# Mutating an antibody Fv against a cupin domain

The surface this antibody covers is mostly β-strand, with a little adjoining loop. It belongs to a cupin type-2 domain-containing protein from Pseudomonadota. The heavy chain lies mainly along a stretch of small residues, while the light chain covers neighbouring strands with larger side chains, several of them charged.

Target sequence: MQVKPLIAGDAMTLLEIHYAAGSGAQPHAHDHESVIYVVHGRIKTQIGTETHSLGAGDACRHPAGETHAVEALEDTVIVEIKSPPPHLGDLFGK

Starting Fv: VH: QVQLKESGPGLVAPSQSLSITCTVSGFSLTFYAINWVRQPPGKGLEWLGMITSDGNPSYNSALKSRLSISKDNSKSQVFLKMNSLHTDDTARYYCARADRAALDYWGQGTTLTVSS VL: DIQMTQSPASLSASVGETVTITCRASGNADDFVAWYQQKQGKSPQLLVYYADDLADGVPSRFSGSGSGTQYSLKINSLQPEDFGSYYCQHHELFTITFGGGTKLEIK

This is the structural model for those sequences.
Amino acid sequence: MQVKPLIAGDAMTLLEIHYAAGSGAQPHAHDHESVIYVVHGRIKTQIGTETHSLGAGDACRHPAGETHAVEALEDTVIVEIKSPPPHLGDLFGK
Amino acid sequence: QVQLKESGPGLVAPSQSLSITCTVSGFSLTFYAINWVRQPPGKGLEWLGMITSDGNPSYNSALKSRLSISKDNSKSQVFLKMNSLHTDDTARYYCARADRAALDYWGQGTTLTVSS
Amino acid sequence: DIQMTQSPASLSASVGETVTITCRASGNADDFVAWYQQKQGKSPQLLVYYADDLADGVPSRFSGSGSGTQYSLKINSLQPEDFGSYYCQHHELFTITFGGGTKLEIK
Repeated sequence: MQVKPLIAGDAMTLLEIHYAAGSGAQPHAHDHESVIYVVHGRIKTQIGTETHSLGAGDACRHPAGETHAVEALEDTVIVEIKSPPPHLGDLFGK
Repeated sequence: QVQLKESGPGLVAPSQSLSITCTVSGFSLTFYAINWVRQPPGKGLEWLGMITSDGNPSYNSALKSRLSISKDNSKSQVFLKMNSLHTDDTARYYCARADRAALDYWGQGTTLTVSS
Repeated sequence: DIQMTQSPASLSASVGETVTITCRASGNADDFVAWYQQKQGKSPQLLVYYADDLADGVPSRFSGSGSGTQYSLKINSLQPEDFGSYYCQHHELFTITFGGGTKLEIK
């Protein structure tokens, strides 16, 4: 997984994320809400107990505090908006 | 030329441990997840587990307590370990590459016999 | 976890016939169903992914279909090389479940 911060605003941050096929994020939760949009590829996302499939052009929301997971089923690029903005160290794994 | 090849001990006594190595070529383990599947003689396919391209394993819940999957990206190798072997662990063991929610390339498999 | 119930367990058919093998998922599989052919003594080979997309090099006489909980593999105009076992597979989050298999014998 590779994360590229694109723009940080006062209320939100835009990221570009590249997933290799079969990579992703294990079930976890965080304090910010996320919205994702699939540029290319396909992901399977779990939000709480529900599972969704997203292809190119699809979008979904990961509510703040709710457990979610993402699996890239193929080579995938997404964009993700996080609100409120994460701390810079959190973007690079700190 | 995508290839996967399993290498294992062939014959093991009950209660001992299994270690099988999957060596891959024609692609990088940093771009694809690898799955382990076994097939007892005359029976169907049973998924054992997988490891993501980022190195995170997942396991068949019925076998999780006995399984460990790891890899070494620099050696293009994936490792399957299984503890506390029983005779019903006798099977052909495969590694396979994941893409598009399917297993697109499989190794030839290696046979494990668990016998006294 | 979603279970895959495959039917029939075995079937016999003549060359030139059309056969259908089915898999029933215990819950919505979201079209993440694949089909494999395994000839005796060989490794499985991917036929279909995403329920209805043919893998590269698979003859067009094979087709997958279905949605939700019901999925099928159809083989038109059976050839002698088509005998063997067939498996469906569902992909859940970081996990895989296989159906029980179908043995296809050619008369």

Binder residues carry the prefix H: or L: for the heavy or light chain, and target residues have no prefix. Numbering is sequential along each chain. Each variant is built on and compared with the baseline, the best design so far. All structures and outcomes here are computed, and none has been confirmed by experiment.

## Variant 1: L:Leu93Glu

L:Leu93Glu registers as a large predicted loss of affinity. In CDR-L3, the leucine rests against Lys44, Gln46 and Ala69, and with glutamate there the Fv cannot be placed reliably. An acid beside a lysine sounds attractive, but this spot probably depends on nonpolar packing, where a carboxylate would be costly to bury.

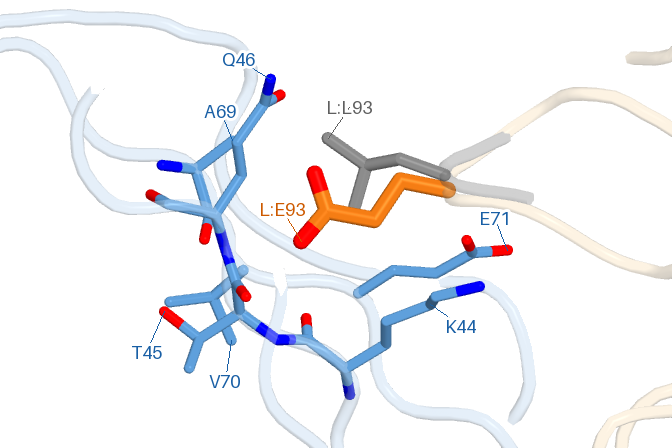
L:Leu93Glu laid onto the earlier design's pose, with the old side chain gray, the new one orange, and target residues including Lys44, Gln46 and Ala69 blue. In every panel, a dashed line is a polar contact in that particular model; the discussion ignores those that don't recur across predictions.

## Variant 2: H:Arg100Lys

Honestly, H:Arg100Lys looks like an improvement in the prediction. This CDR-H3 residue keeps its backbone hydrogen bond to Leu73 and its packing against Glu74, and the lysine adds a salt bridge to Glu74. H:Thr52 also comes against Gly22. The compact amino group may reach the carboxylate more easily than arginine's broad guanidinium does. This variant becomes the baseline.

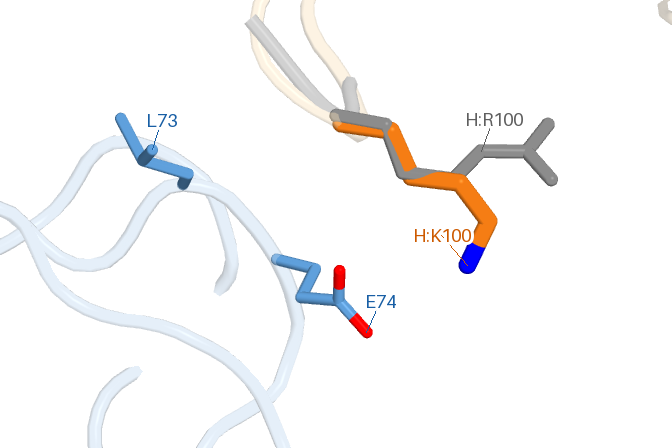
H:Arg100Lys beside target Leu73 and Glu74.

## Variant 3: L:Tyr50Leu

When binding is modelled for L:Tyr50Leu, the mutation hurts badly. The CDR-L2 tyrosine lies against Arg42 and hydrogen-bonds to Glu74, whereas the leucine variant has no trustworthy binding mode. Leucine is shorter and cannot donate that bond, either of which could matter.

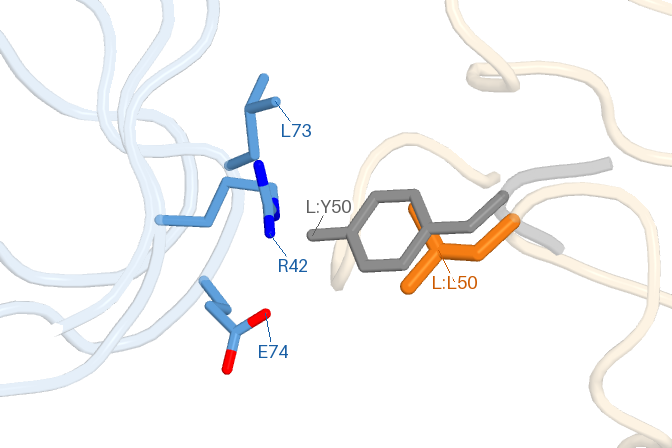
L:Tyr50Leu with target Arg42, Leu73 and Glu74.

## Variant 4: H:Tyr32Leu

As for H:Tyr32Leu, this binder is expected to hold the target far more loosely. The CDR-H1 tyrosine sits against Ala21, and without it the arrangement of the complex becomes uncertain. A flat ring may cover that small residue better than a branched chain can, though so modest a contact hardly explains the size of the loss.

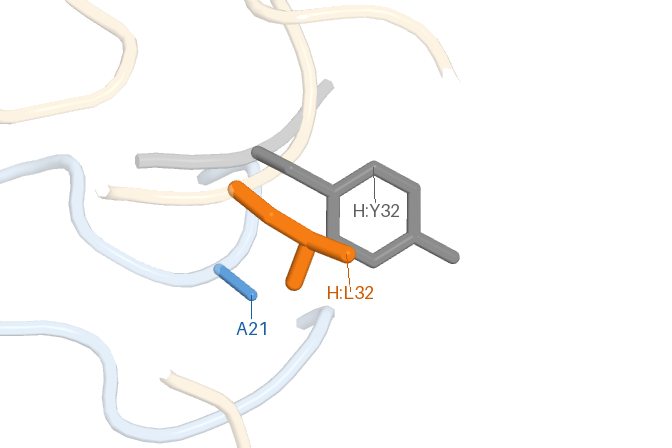
H:Tyr32Leu next to target Ala21.

## Variant 5: L:Tyr50Asp

L:Tyr50Asp comes back with a steep drop in computed affinity. No convincing complex emerges to replace the tyrosine's contacts with Arg42 and Glu74. Aspartate could in principle pair with Arg42, but it probably falls short, and it puts negative charge where Glu74 had a hydrogen-bond donor.

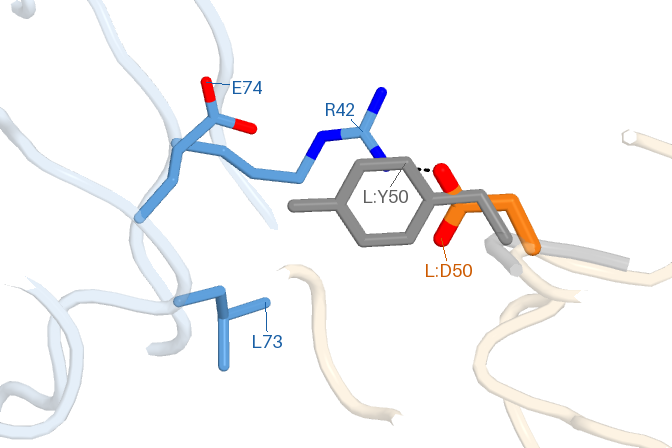
L:Tyr50Asp with target Arg42, Leu73 and Glu74.

## Variant 6: H:Asp99Tyr

The H:Asp99Tyr mutant looks like a step backward in the model. The CDR-H3 aspartate only grazes Ala21, Leu73 and Glu74. Tyrosine packs against Ala21 and Glu74, and H:Asn56 meets Gln26, so the contacts alone do not explain the decline. Perhaps the loop prefers a small polar residue here.

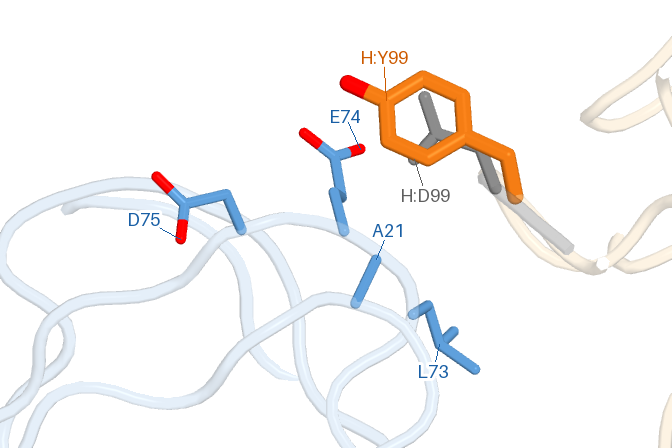
H:Asp99Tyr among target Ala21, Leu73, Glu74 and Asp75.

## Variant 7: H:Ala33Val

Predicted binding suffers severely with H:Ala33Val. In the baseline, this CDR-H1 alanine nestles against Gly22 while its backbone hydrogen-bonds to that of Ala21. The valine variant cannot be positioned with confidence. With the two backbones so close, I suspect there is no room for a β-branched side chain.

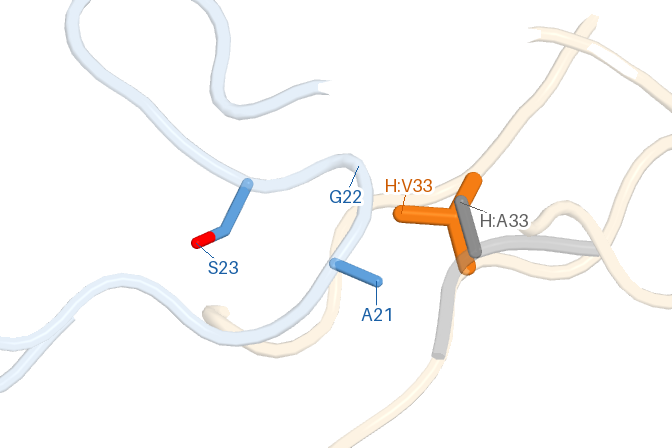
H:Ala33Val against target Ala21, Gly22 and Ser23.

## Variant 8: H:Asp99Leu

With H:Asp99Leu, the Fv is predicted to bind more loosely. Leucine turns the aspartate's glancing approach into packing against Glu74, and H:Asn56 reaches Gln26. However, H:Ala33 loses its backbone bond to Ala21, H:Thr52 leaves Gly22, and L:His91 no longer packs against Glu71. Nonpolar bulk here seems to unsettle the surrounding interface.

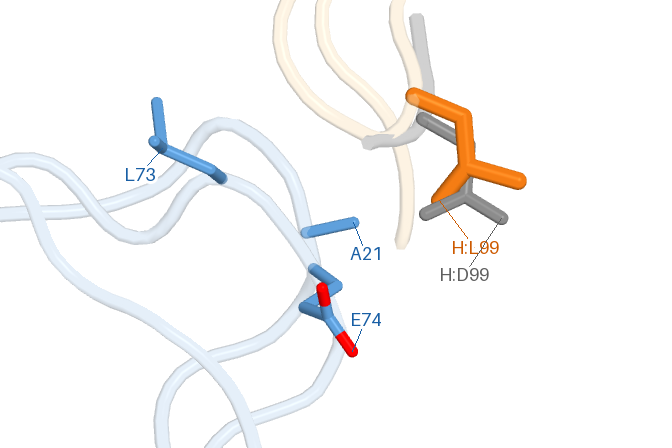
H:Asp99Leu among target Ala21, Leu73 and Glu74.

## Variant 9: L:Leu93Val

The prediction flags L:Leu93Val as a loss of affinity. Valine still touches Lys44 but gives up Gln46. Although H:Asn56 picks up Gln26, CDR-H1 loses its hold on Ala21: the backbone bonds from H:Phe31 and H:Ala33 go, as does the packing of H:Tyr32. Leucine's extra reach may help set how the whole Fv sits.

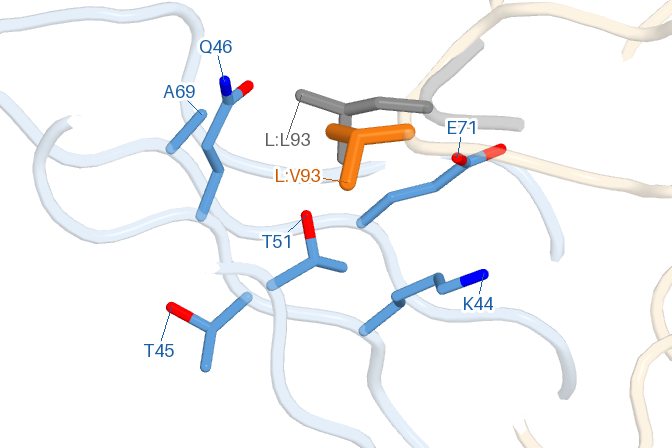
L:Leu93Val near target Lys44, Gln46 and Ala69.

## Variant 10: H:Asp54Ile

Frankly, H:Asp54Ile looks like a long step backward in modelled binding. The CDR-H2 aspartate hydrogen-bonds to the backbone of Met1, and the isoleucine variant finds no dependable placement. Its side chain cannot hydrogen-bond, which probably makes it a poor neighbour for exposed target backbone.

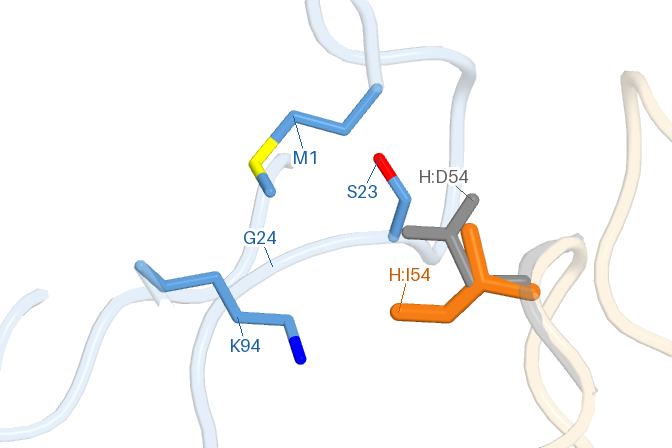
H:Asp54Ile with target Met1, Ser23, Gly24 and Lys94.

## Variant 11: H:Asp54Glu

H:Asp54Glu neither clearly helps nor hurts computed binding. In place of the bond to Met1, glutamate lies against Ser23 and hydrogen-bonds to the Gly24 backbone, while H:Thr52 slips off Gly22. It looks like an even trade of one backbone partner for another, and the baseline keeps its aspartate.

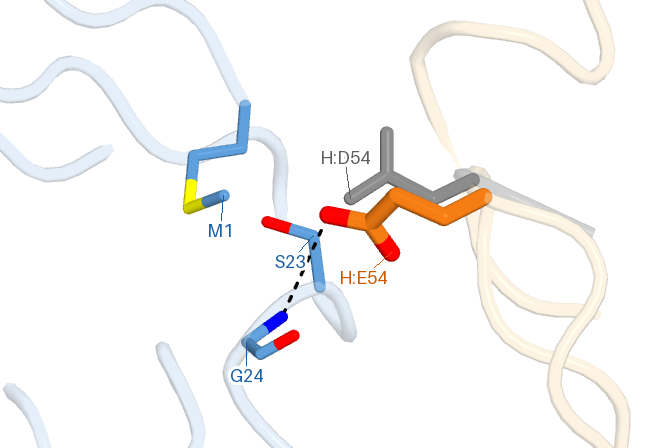
H:Asp54Glu with target Met1, Ser23 and Gly24.

## Variant 12: L:Phe94Met

For L:Phe94Met, the expectation is looser binding. The CDR-L3 phenylalanine leans on Gln26 and Glu71. Methionine keeps the Glu71 packing and backbone hydrogen bond but exchanges Gln26 for Gly24 and Ala25. Meanwhile H:Thr52 moves from Gly22 to Gly24, and H:Ser53 gains bonds to Gly22 and Ser23. These changes do not obviously add up to a loss; a rigid ring may simply fill the space better.

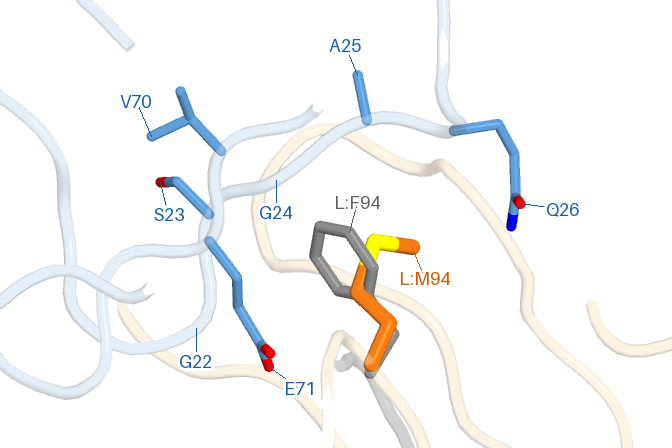
L:Phe94Met near target Gly24, Ala25, Gln26 and Glu71.

## Variant 13: H:Asp99Asn

H:Asp99Asn registers as roughly neutral for predicted affinity. Like aspartate, asparagine merely brushes Ala21, Leu73 and Glu74. Set beside the tyrosine and leucine results, this suggests that size and polarity matter more here than charge. The mutation is not carried forward.

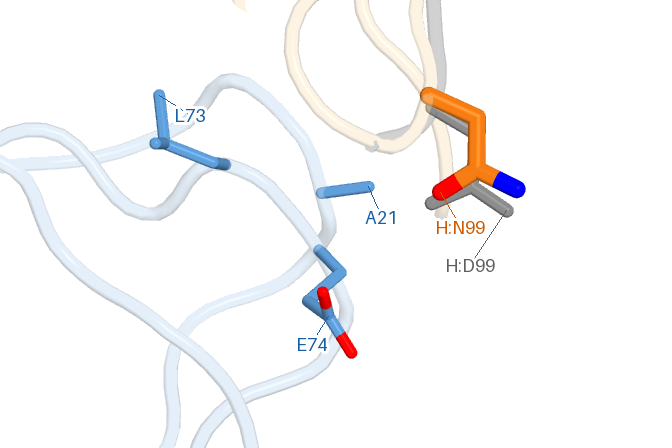
H:Asp99Asn among target Ala21, Leu73 and Glu74.

## Variant 14: L:His91Arg

The L:His91Arg mutant looks like a major setback in the prediction. This CDR-L3 histidine hydrogen-bonds to Glu71, fits against Glu71 and Leu73, and bonds to Lys44 through its backbone. With arginine, the model settles on no credible complex. The charge should suit Glu71, so the likelier problem is fitting a long side chain into a space shaped for a compact ring.

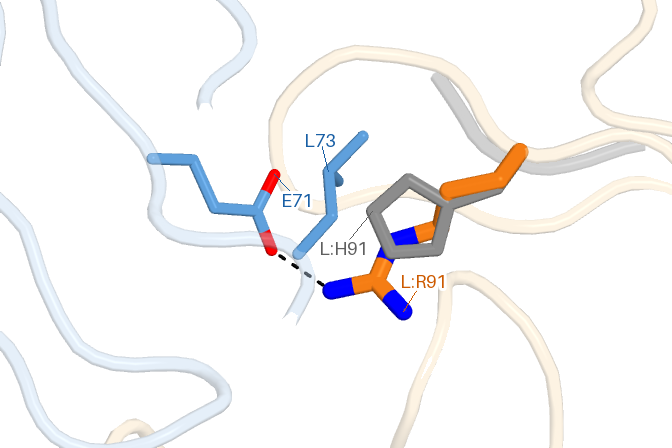
L:His91Arg beside target Glu71 and Leu73.

## Variant 15: H:Phe31Tyr

Modelled binding is essentially unmoved by H:Phe31Tyr. Either residue at this CDR-H1 position makes a backbone-to-backbone hydrogen bond with Ala21, so the added hydroxyl apparently has little to do. H:Asn56 gains contact with Gln26 to no evident benefit, and the baseline stays as it is.

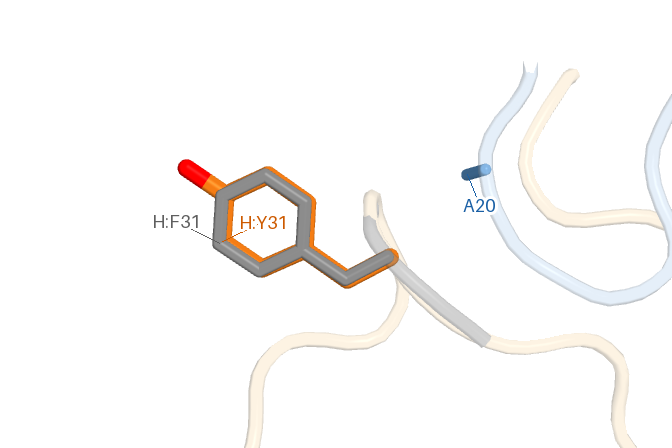
H:Phe31Tyr next to target Ala20.

## Variant 16: L:Tyr50Phe

With L:Tyr50Phe, the binder is predicted to grip far more weakly. Phenylalanine retains the ring that lies against Arg42 and lacks only the hydroxyl that bonds to Glu74, yet no reliable complex results. That hydrogen bond is therefore probably critical, which also fits the leucine and aspartate variants.

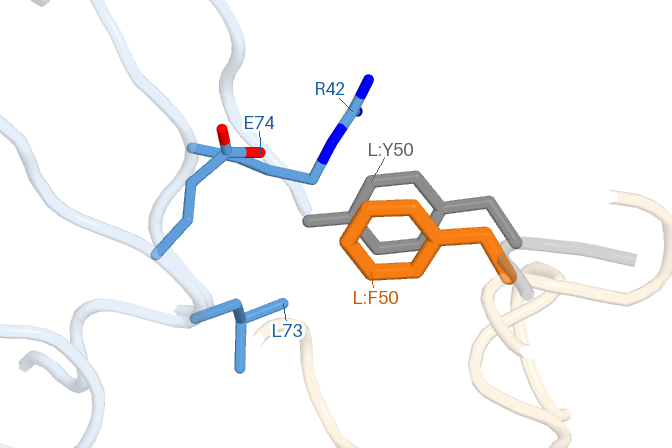
L:Tyr50Phe with target Arg42, Leu73 and Glu74.

## Variant 17: H:Phe31Gly

H:Phe31Gly comes back as a gain in computed affinity. The backbone bond to Ala21 persists and nothing new appears, so the contacts offer no explanation. Glycine may let CDR-H1 relax against the strand while shedding a ring that contributes little. It joins H:Arg100Lys in the baseline.

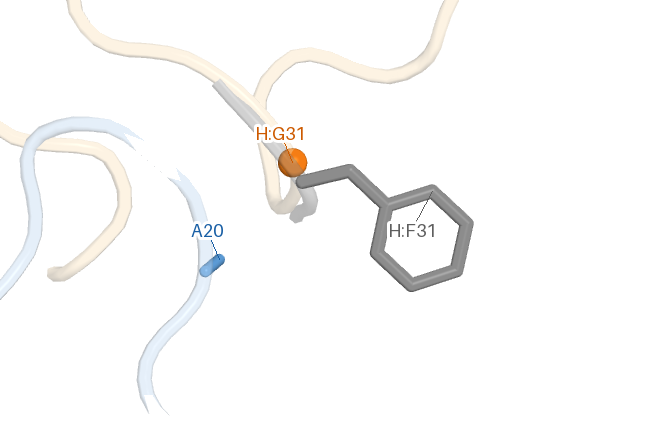
H:Phe31Gly next to target Ala20.

## Variant 18: L:Phe32Asp

L:Phe32Asp looks like a step forward in the model. The CDR-L1 phenylalanine rests against Arg42, Lys44, Ser53 and Leu73. Aspartate instead forms salt bridges with Arg42 and Lys44 and a hydrogen bond to Ser53, plausibly a better match for this basic patch. Across the interface, H:Ser53 gains bonds to the backbone of Ala21, Gly22 and Ser23, while H:Ala33 loses its bond to Ala21. The mutation is kept.

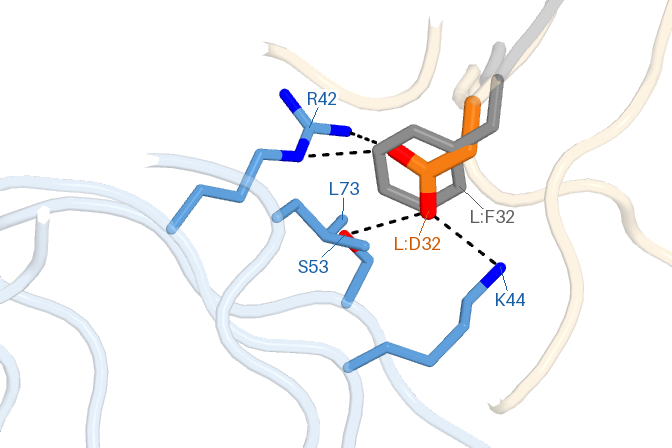
L:Phe32Asp with target Arg42, Lys44, Ser53 and Leu73.

## H:Phe31Gly, H:Arg100Lys and L:Phe32Asp together

The best design overall carries these three mutations. It is predicted to bind far better than the starting Fv, with a confidently modelled interface.

Final Fv: VH: QVQLKESGPGLVAPSQSLSITCTVSGFSLTGYAINWVRQPPGKGLEWLGMITSDGNPSYNSALKSRLSISKDNSKSQVFLKMNSLHTDDTARYYCARADKAALDYWGQGTTLTVSS VL: DIQMTQSPASLSASVGETVTITCRASGNADDDVAWYQQKQGKSPQLLVYYADDLADGVPSRFSGSGSGTQYSLKINSLQPEDFGSYYCQHHELFTITFGGGTKLEIK

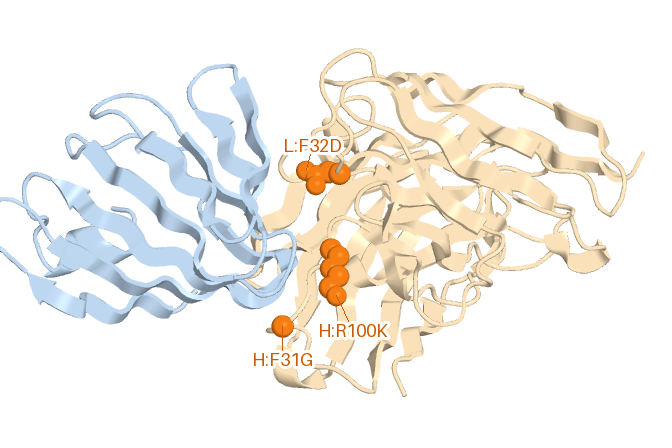
The whole final complex, with the target pale blue, the binder pale orange, and H:Phe31Gly, H:Arg100Lys and L:Phe32Asp marked by orange spheres.

## What this target wants from a binder

The predictions favor charges placed to match the target's. Arg42 and Lys44 are well served by L:Asp32, and L:Glu92 also pairs with Lys44 in the final complex. Near Glu74, H:Lys100 does better than arginine, although its salt bridge is absent from the final model and may not be the whole reason. A nearby opposite charge is not enough, as L:Leu93Glu, L:Tyr50Asp and L:His91Arg show.

In the light chain, the predictions favor keeping the residues that appear to carry the interface: L:Tyr50 with its hydroxyl toward Glu74, the compact L:His91 against Glu71, the full nonpolar reach of L:Leu93, and the ring of L:Phe94. Even conservative replacements of the tyrosine, leucine and phenylalanine lower predicted binding.

Along Ala21 to Gly24, the target offers mostly backbone, and the predictions favor a close approach by the heavy chain. That means a flexible H:Gly31, an aromatic H:Tyr32, a small H:Ala33, and an acid of either length at H:54. At H:99, a small polar residue, aspartate or asparagine, is preferred. The things to avoid are branching at H:33, a hydrophobe at H:54, and bulk at H:99, even when that bulk adds contacts.